The starting design is a 63-residue helical minibinder that lays its first and third helices against a PaaI family thioesterase from an Alphaproteobacteria bacterium. All structures and binding outcomes described here come from computation, not measurement.

Target sequence: MSVFEGADFFAFATRFVEAIPHVKELGISVVTAAPGTAVIKLPYREDLIGNPDTGVLHGGVITTLIDTVCGFAAFSDVGDGFALATLDLRIDYLKPATPKLDLLAEGHTYKITKNIVFVRATAYHSDPQDPIANCVCTFMRGTKGVEFVNSASKMNSQS

Starting design: SNEVSLLISFGYFVMQGRPPEEVREIKRVVESLERLKESGEEDEEEFNRLKQRLFAAVDRLRQ

Modelled complex:
């Protein structure tokens, strides 16, 4: 293992996530983290309810959670100082999230090429084998002299 | 070396869009990490000191 280990990497991941103002406002926290992978959590909150009659969360909350974990997974695996720009994000919504339960998202970088980073993610409550959503995401690796909106820059600029 | 590069990238991520006076310590730590990377030295103690300085500086911004 060539990067910080254990608690030190967890502390880095926590600070990365909390540096994203919209993500921090949602209360998203890190459960586990290692280079190229993480599990993050969105605690259930009544102020995120889109439908007060059912307790169903606002649309896009799952999307935000998935986007966050994918961005971290790609950033933490590449780590070469160049910008990353999202090329494609595809989410298969398999079932609605259950009200009153925390949401988890697990992301994994599974391939890095010269120009592209490939990430998979899953959203679930307690069992990743019973997913709420699955995602495939790709990022373009930046080159010197080419302007990209990288995941880090995009997240920071949206504050 | 990958660890050093990751912290450098994180420092730039945090500094982006902020006034220079708010991120002065972060900038100093990033510059020190860049020197450590360029030297090629395997100085674990210095790396850990710079890492902790970076984390402390980032924590002050989150308030």

On the first helix, binder Leu6, Leu7, Phe10 and Phe13 cover an aromatic patch formed by target Phe4, Phe12, Phe16 and Phe75. On the third, binder Phe55 adds packing, while Lys51, Asp59 and Arg62 form salt bridges with target Asp8, Arg15 and Glu18, respectively. Each variant is built on and compared with the best design so far, called the reference, and all substitutions are in the binder.

E3M/S9Y replaces Glu3, which packs on target Ser2, Val3 and Phe4 and hydrogen-bonds to the Val3 backbone, and Ser9, which touches target Phe75 and bonds to the Gly81 backbone. The modelled interaction is essentially unchanged, so the reference stays. Met3 packs on target Phe4 and Phe9, and Tyr9 on Phe75 and Gly81. Nonpolar contact may compensate for the lost hydrogen bonds.

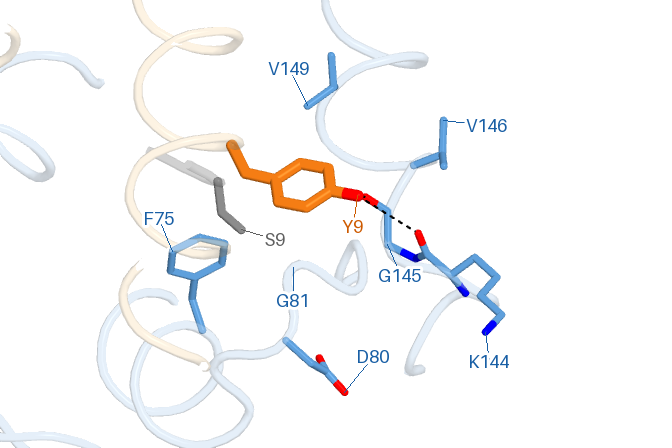
S9Y near target Phe75 and Gly81, with the old side chain gray, the new one orange and target residues blue. In every panel, a dashed line is a polar contact in that particular model; a bond that most other predictions lack is treated as absent in the text.

E3A/V14R trims Glu3 away from the target's N-terminus and puts a charge at Val14, which has no steady contact. The modelled interaction gets much weaker. No reliable binding mode emerges, so lost contact at position 3 cannot be separated from the effect of the arginine.

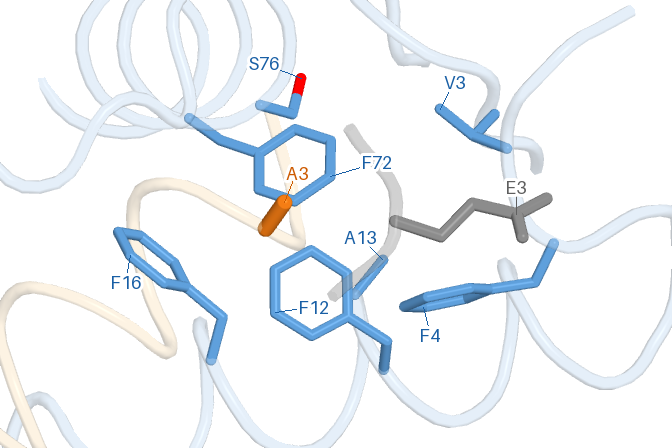
E3A overlaid on the reference pose, with target Val3, Phe4 and Phe12.

In E3I/D59Q, the same glutamate changes along with Asp59, the partner of target Arg15. A large weakening of the modelled interaction follows, and the binder's placement becomes uncertain. Glutamine cannot form a salt bridge, a plausible cost, though the branched isoleucine may also fit poorly.

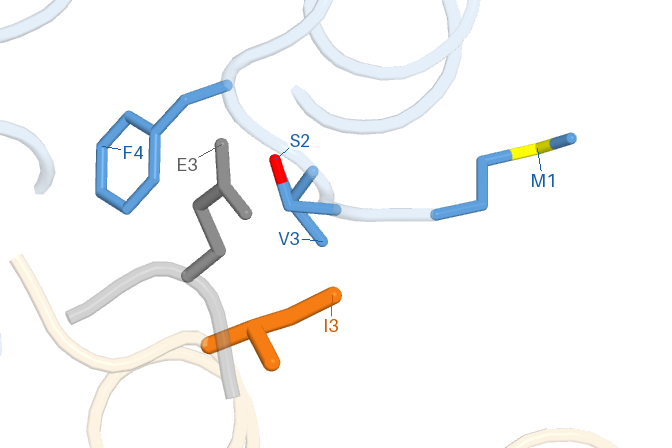
E3I beside target Met1, Ser2, Val3 and Phe4.

L6G/R62A removes the side chain of Leu6, which sits among target Phe4, Phe12 and Phe75, and shortens Arg62, which pairs with target Glu18 near Lys24. The modelled interaction is far weaker, with no dependable pose. Glycine is the likelier cause, since it would leave a hydrophobic cavity and tends to destabilize helices, but it is not tested alone.

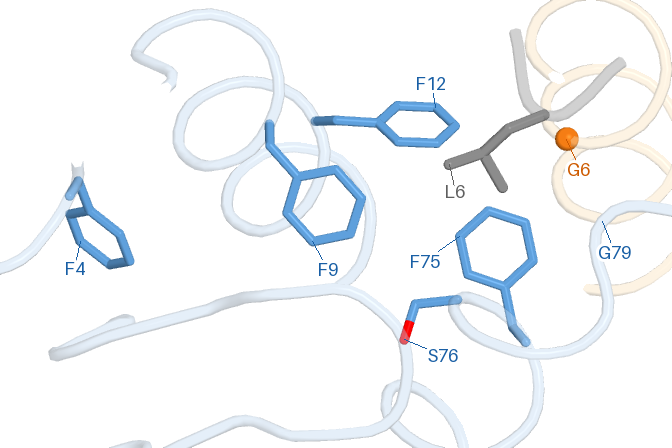
L6G among target Phe4, Phe12 and Phe75.

F47M/V58Q alters two third-helix residues that make no steady contact with the target. The modelled interaction holds about level, and the variant is not kept. Gln58 hydrogen-bonds to target Arg15, but the binder shifts, losing the Lys51 salt bridge and the packing of Phe55 on target Phe12. Gains and losses appear to cancel.

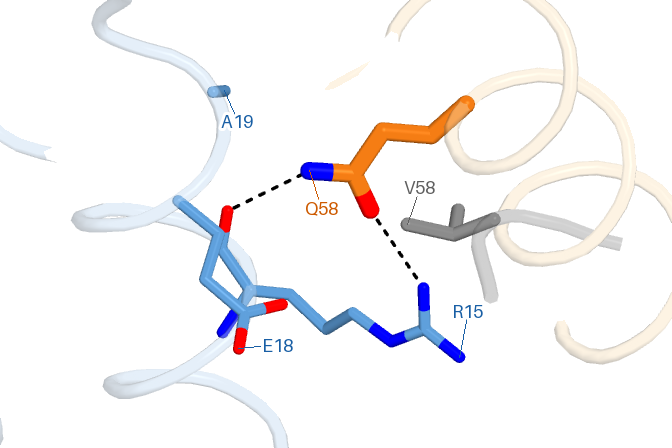
V58Q with target Arg15, Glu18 and Ala19.

F10Y/M15Q adds a hydroxyl to Phe10, which lies against target Phe12, Arg15 and Phe16, and replaces the noncontacting Met15. Here the modelled interaction weakens sharply, and the pose is unresolved. Burying a hydroxyl without a hydrogen-bond partner is costly and could explain this, although the glutamine may contribute.

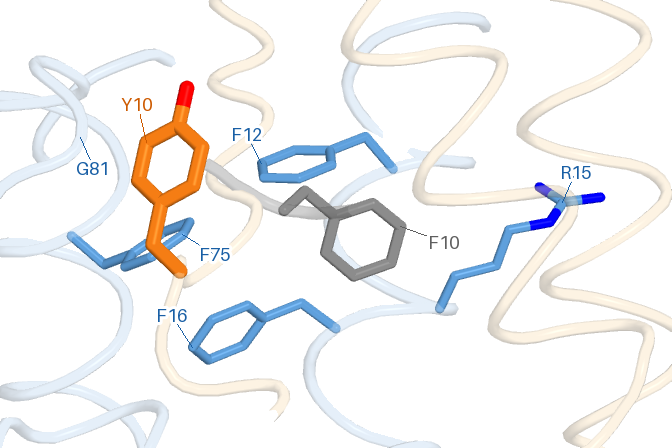
F10Y superimposed on the reference pose, with target Phe12, Arg15 and Phe16.

E3K/L7D reverses the charge of Glu3 and makes Leu7 acidic; both original residues touch target Phe4. The result is a much weaker modelled interaction with no trustworthy structure. Aspartate is a poor substitute for leucine against an aromatic ring, and the lysine's share is unknown.

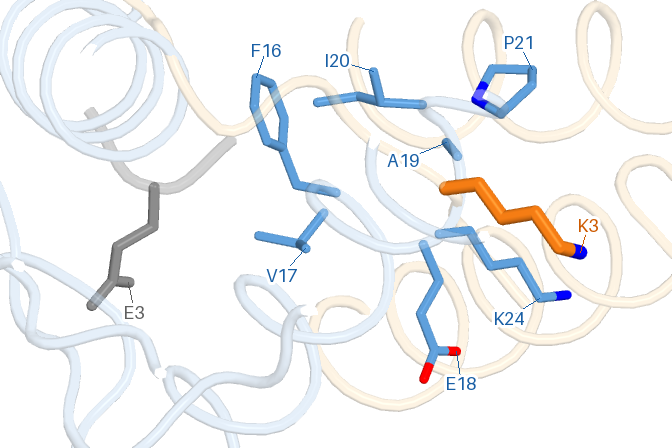
E3K placed on the reference pose, with target Phe16 through Pro21 and Lys24.

E3S/F55M shortens Glu3 at the target's N-terminus and replaces Phe55, which rests on target Phe12 and Arg15. The modelled interaction becomes far weaker, and the binder finds no well-defined position. Flexible methionine may be unable to replace a flat ring here, though serine also offers less contact.

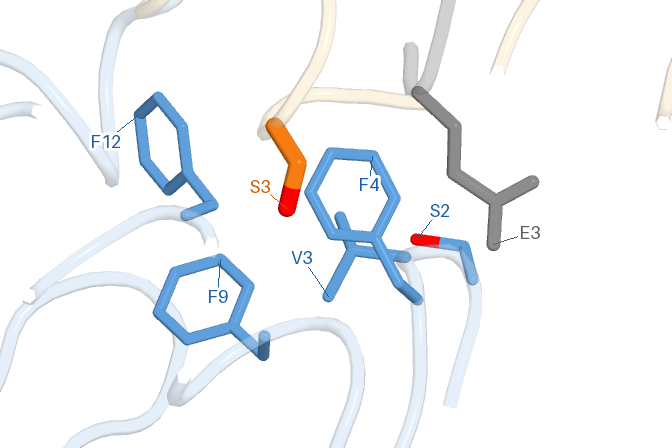
E3S overlaid on the reference pose, near target Ser2, Val3 and Phe4.

N2A/F13W changes Asn2, which only grazes target Gly79, and enlarges Phe13, which packs on target Phe16, Ala19 and Asn156. The modelled interaction gets weaker. The indole may be too bulky for the site, but with the pose uncertain this remains conjecture.

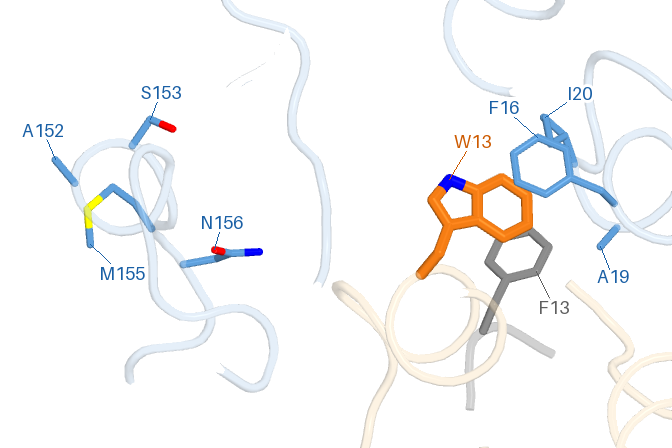
F13W with target Phe16, Ala19 and Asn156.

S1Q/E3P replaces the noncontacting Ser1 and gives up the hydrogen bond from Glu3 to target Val3. The modelled interaction gets stronger, and this variant becomes the reference. Gln1 brushes target Asp77 and Val78, while binder Pro3, Val4 and Glu42 all engage target Met1. Proline suits the first turn of a helix and may provide a rigid, nonpolar seat for the target's N-terminus, although the gain belongs to the pair.

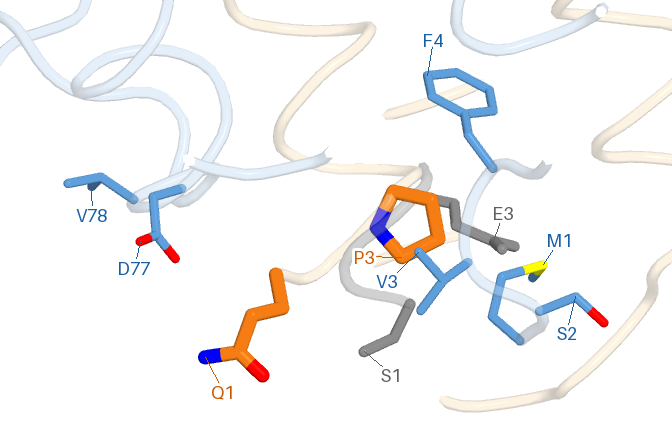
S1Q/E3P with target Met1 through Phe4, Asp77 and Val78.

Q16A/E44Q shortens Gln16, now against target Val149, and neutralizes Glu44, which touches target Ser2. The modelled interaction strengthens, and both substitutions are carried forward. Ala16 makes no steady contact, whereas Gln44 hydrogen-bonds to the backbone of target Val3 and packs on Glu5. An amide can donate a hydrogen bond and avoids repelling that glutamate, which may account for the improvement.

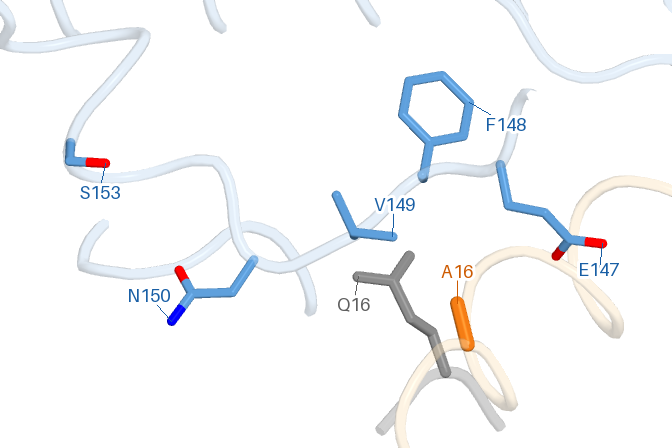
Q16A near target Val149 and Ser153.

S5E/R62L changes Ser5, which touches target Asp80, and Arg62, which in this reference lies near the like charge of target Lys24. The modelled interaction comes out weaker, and the variant is dropped. Leu62 packs on target Glu18 and Ala19, but Glu5 sets one carboxylate against another at Asp80, and binder Gln44 loses its hydrogen bond. Repulsion is a reasonable explanation.

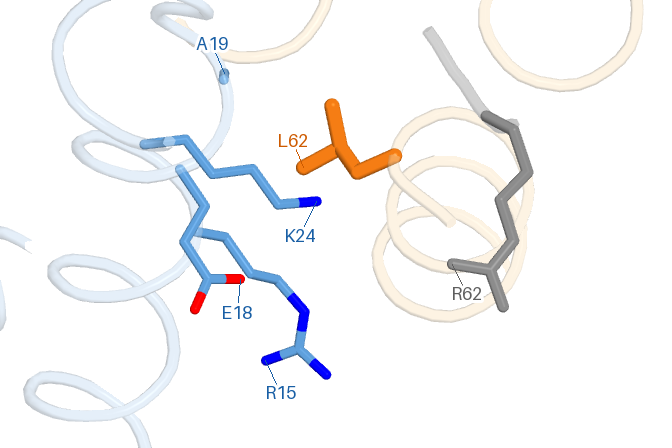
R62L with target Arg15, Glu18, Ala19 and Lys24.

E22K/R62L again removes the arginine beside target Lys24, together with a charge reversal at the noncontacting Glu22. A stronger modelled interaction makes this the new reference. Leu62 packs on target Glu18 and Ala19 and bonds to Lys24 through its backbone, while Lys22 makes no steady contact. Trading repulsion for packing probably helps, and the comparison points to Glu5 as the previous variant's liability, though an indirect effect of Lys22 is possible.

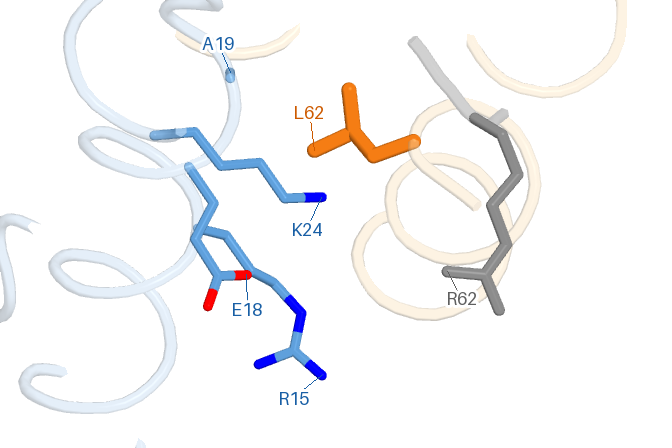
R62L beside target Glu18, Ala19 and Lys24.

Y12K/E42I replaces Tyr12, which packs on target Phe82, and Glu42, which hydrogen-bonds to the backbone of target Met1. The modelled interaction weakens greatly, leaving no credible pose. Lysine lacks the aromatic ring and isoleucine the polar side chain, so either loss could be responsible.

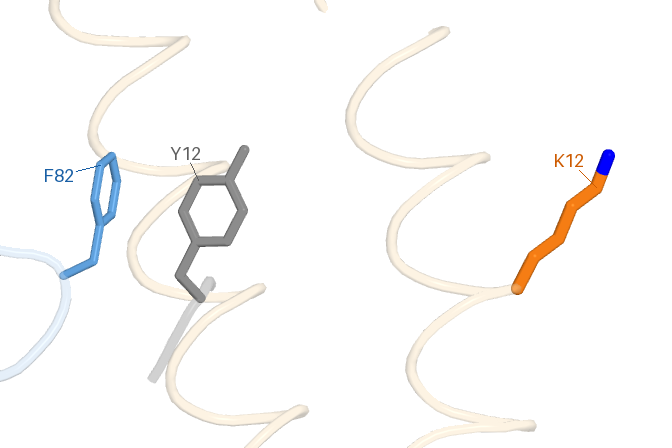
Y12K superimposed on the reference pose, beside target Phe82.

F13Y/V14T adds polarity at Phe13, now against target Phe16, Ile20 and Phe75, and at Val14, which skims target Ala19. The modelled interaction is much weaker. Tyr13 keeps target Phe16 and Phe75 but exchanges Ile20 for Ala19 and Ala152, and binder Phe47 loses target Phe4. Thr14 still skims Ala19. Together with the tryptophan variant, this suggests little tolerance for a larger or more polar ring at position 13, though neither change is isolated.

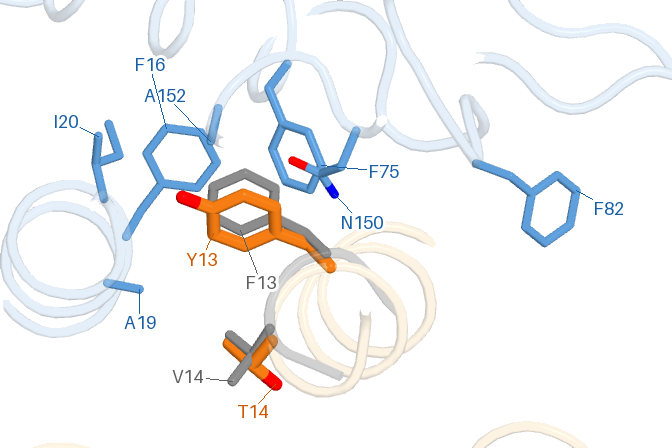
F13Y/V14T with target Phe16, Ala19, Ile20 and Phe75.

V4A/F55M trims Val4, in light contact with target Ser2, and replaces Phe55, now on target Ala11, Phe12 and Arg15. Again the modelled interaction gets far weaker. Met55 keeps target Arg15 but trades Ala11 and Phe12 for Phe4, and the binder shifts, taking Pro3 off target Ser2 and Phe4. Both variants containing Met55 fare badly, which implies that the ring helps hold the binder in register.

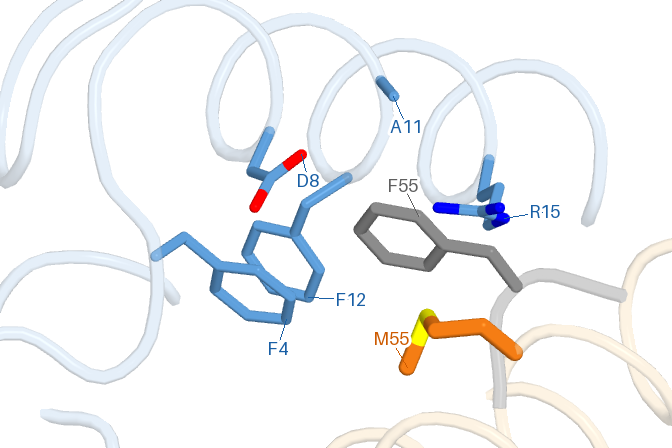
F55M with target Phe4, Ala11, Phe12 and Arg15.

Q52T/L62F changes Gln52, at the edge of target Asp8, and Leu62, which contacts target Glu18, Ala19 and Lys24. The modelled interaction weakens, and the reference stands. Thr52 has no steady contact, and Phe62 retains only target Ala19. The rigid ring seems to fit less well than leucine, and threonine is also less favorable in a helix.

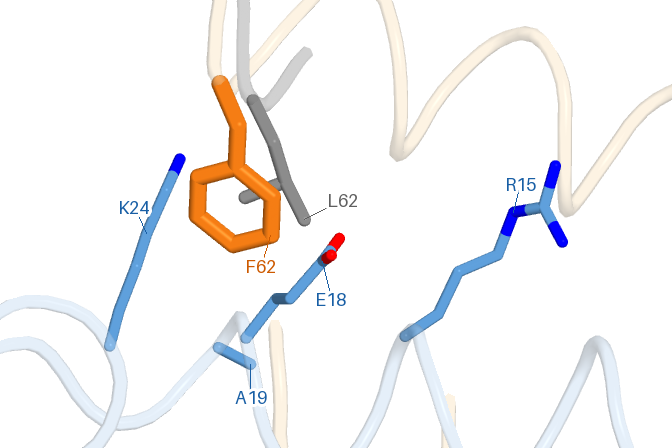
L62F with target Glu18, Ala19 and Lys24.

The best design overall carries S1Q/E3P/Q16A/E22K/E44Q/R62L. Its modelled interaction is much stronger than that of the start, and its interface is predicted with confidence.

Final design: QNPVSLLISFGYFVMAGRPPEKVREIKRVVESLERLKESGEEDQEEFNRLKQRLFAAVDRLLQ

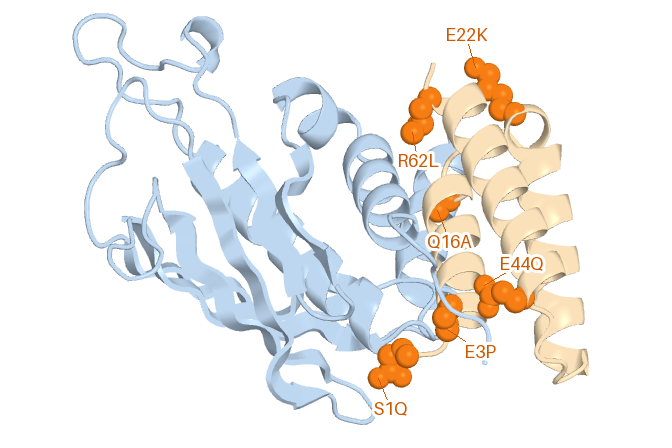
The final complex, with the target pale blue, the binder pale orange and side chains that differ from the start as orange spheres.

For this target, the predictions favor a close-fitting hydrophobic center: binder Leu6 and Leu7 on target Phe4, and unmodified phenylalanines at binder positions 10, 13 and 55 over target Phe12, Phe16 and Phe75. Binder Tyr12 covers target Phe82, and Lys51 and Asp59 complement target Asp8 and Arg15. At the target's N-terminus, the favored combination is a rigid Pro3 with hydrogen bonds from binder Glu42 and a neutral Gln44, while Gln1 reaches target Asp77. At the opposite edge, binder position 62 does best with leucine.

Because substitutions come in pairs, individual assignments remain inferences. The predictions nonetheless argue against cavities, charges or added hydroxyls in the aromatic patch, a larger ring at binder position 13, methionine at 55, phenylalanine at 62, and like charges facing target Glu5, Asp80 or Lys24.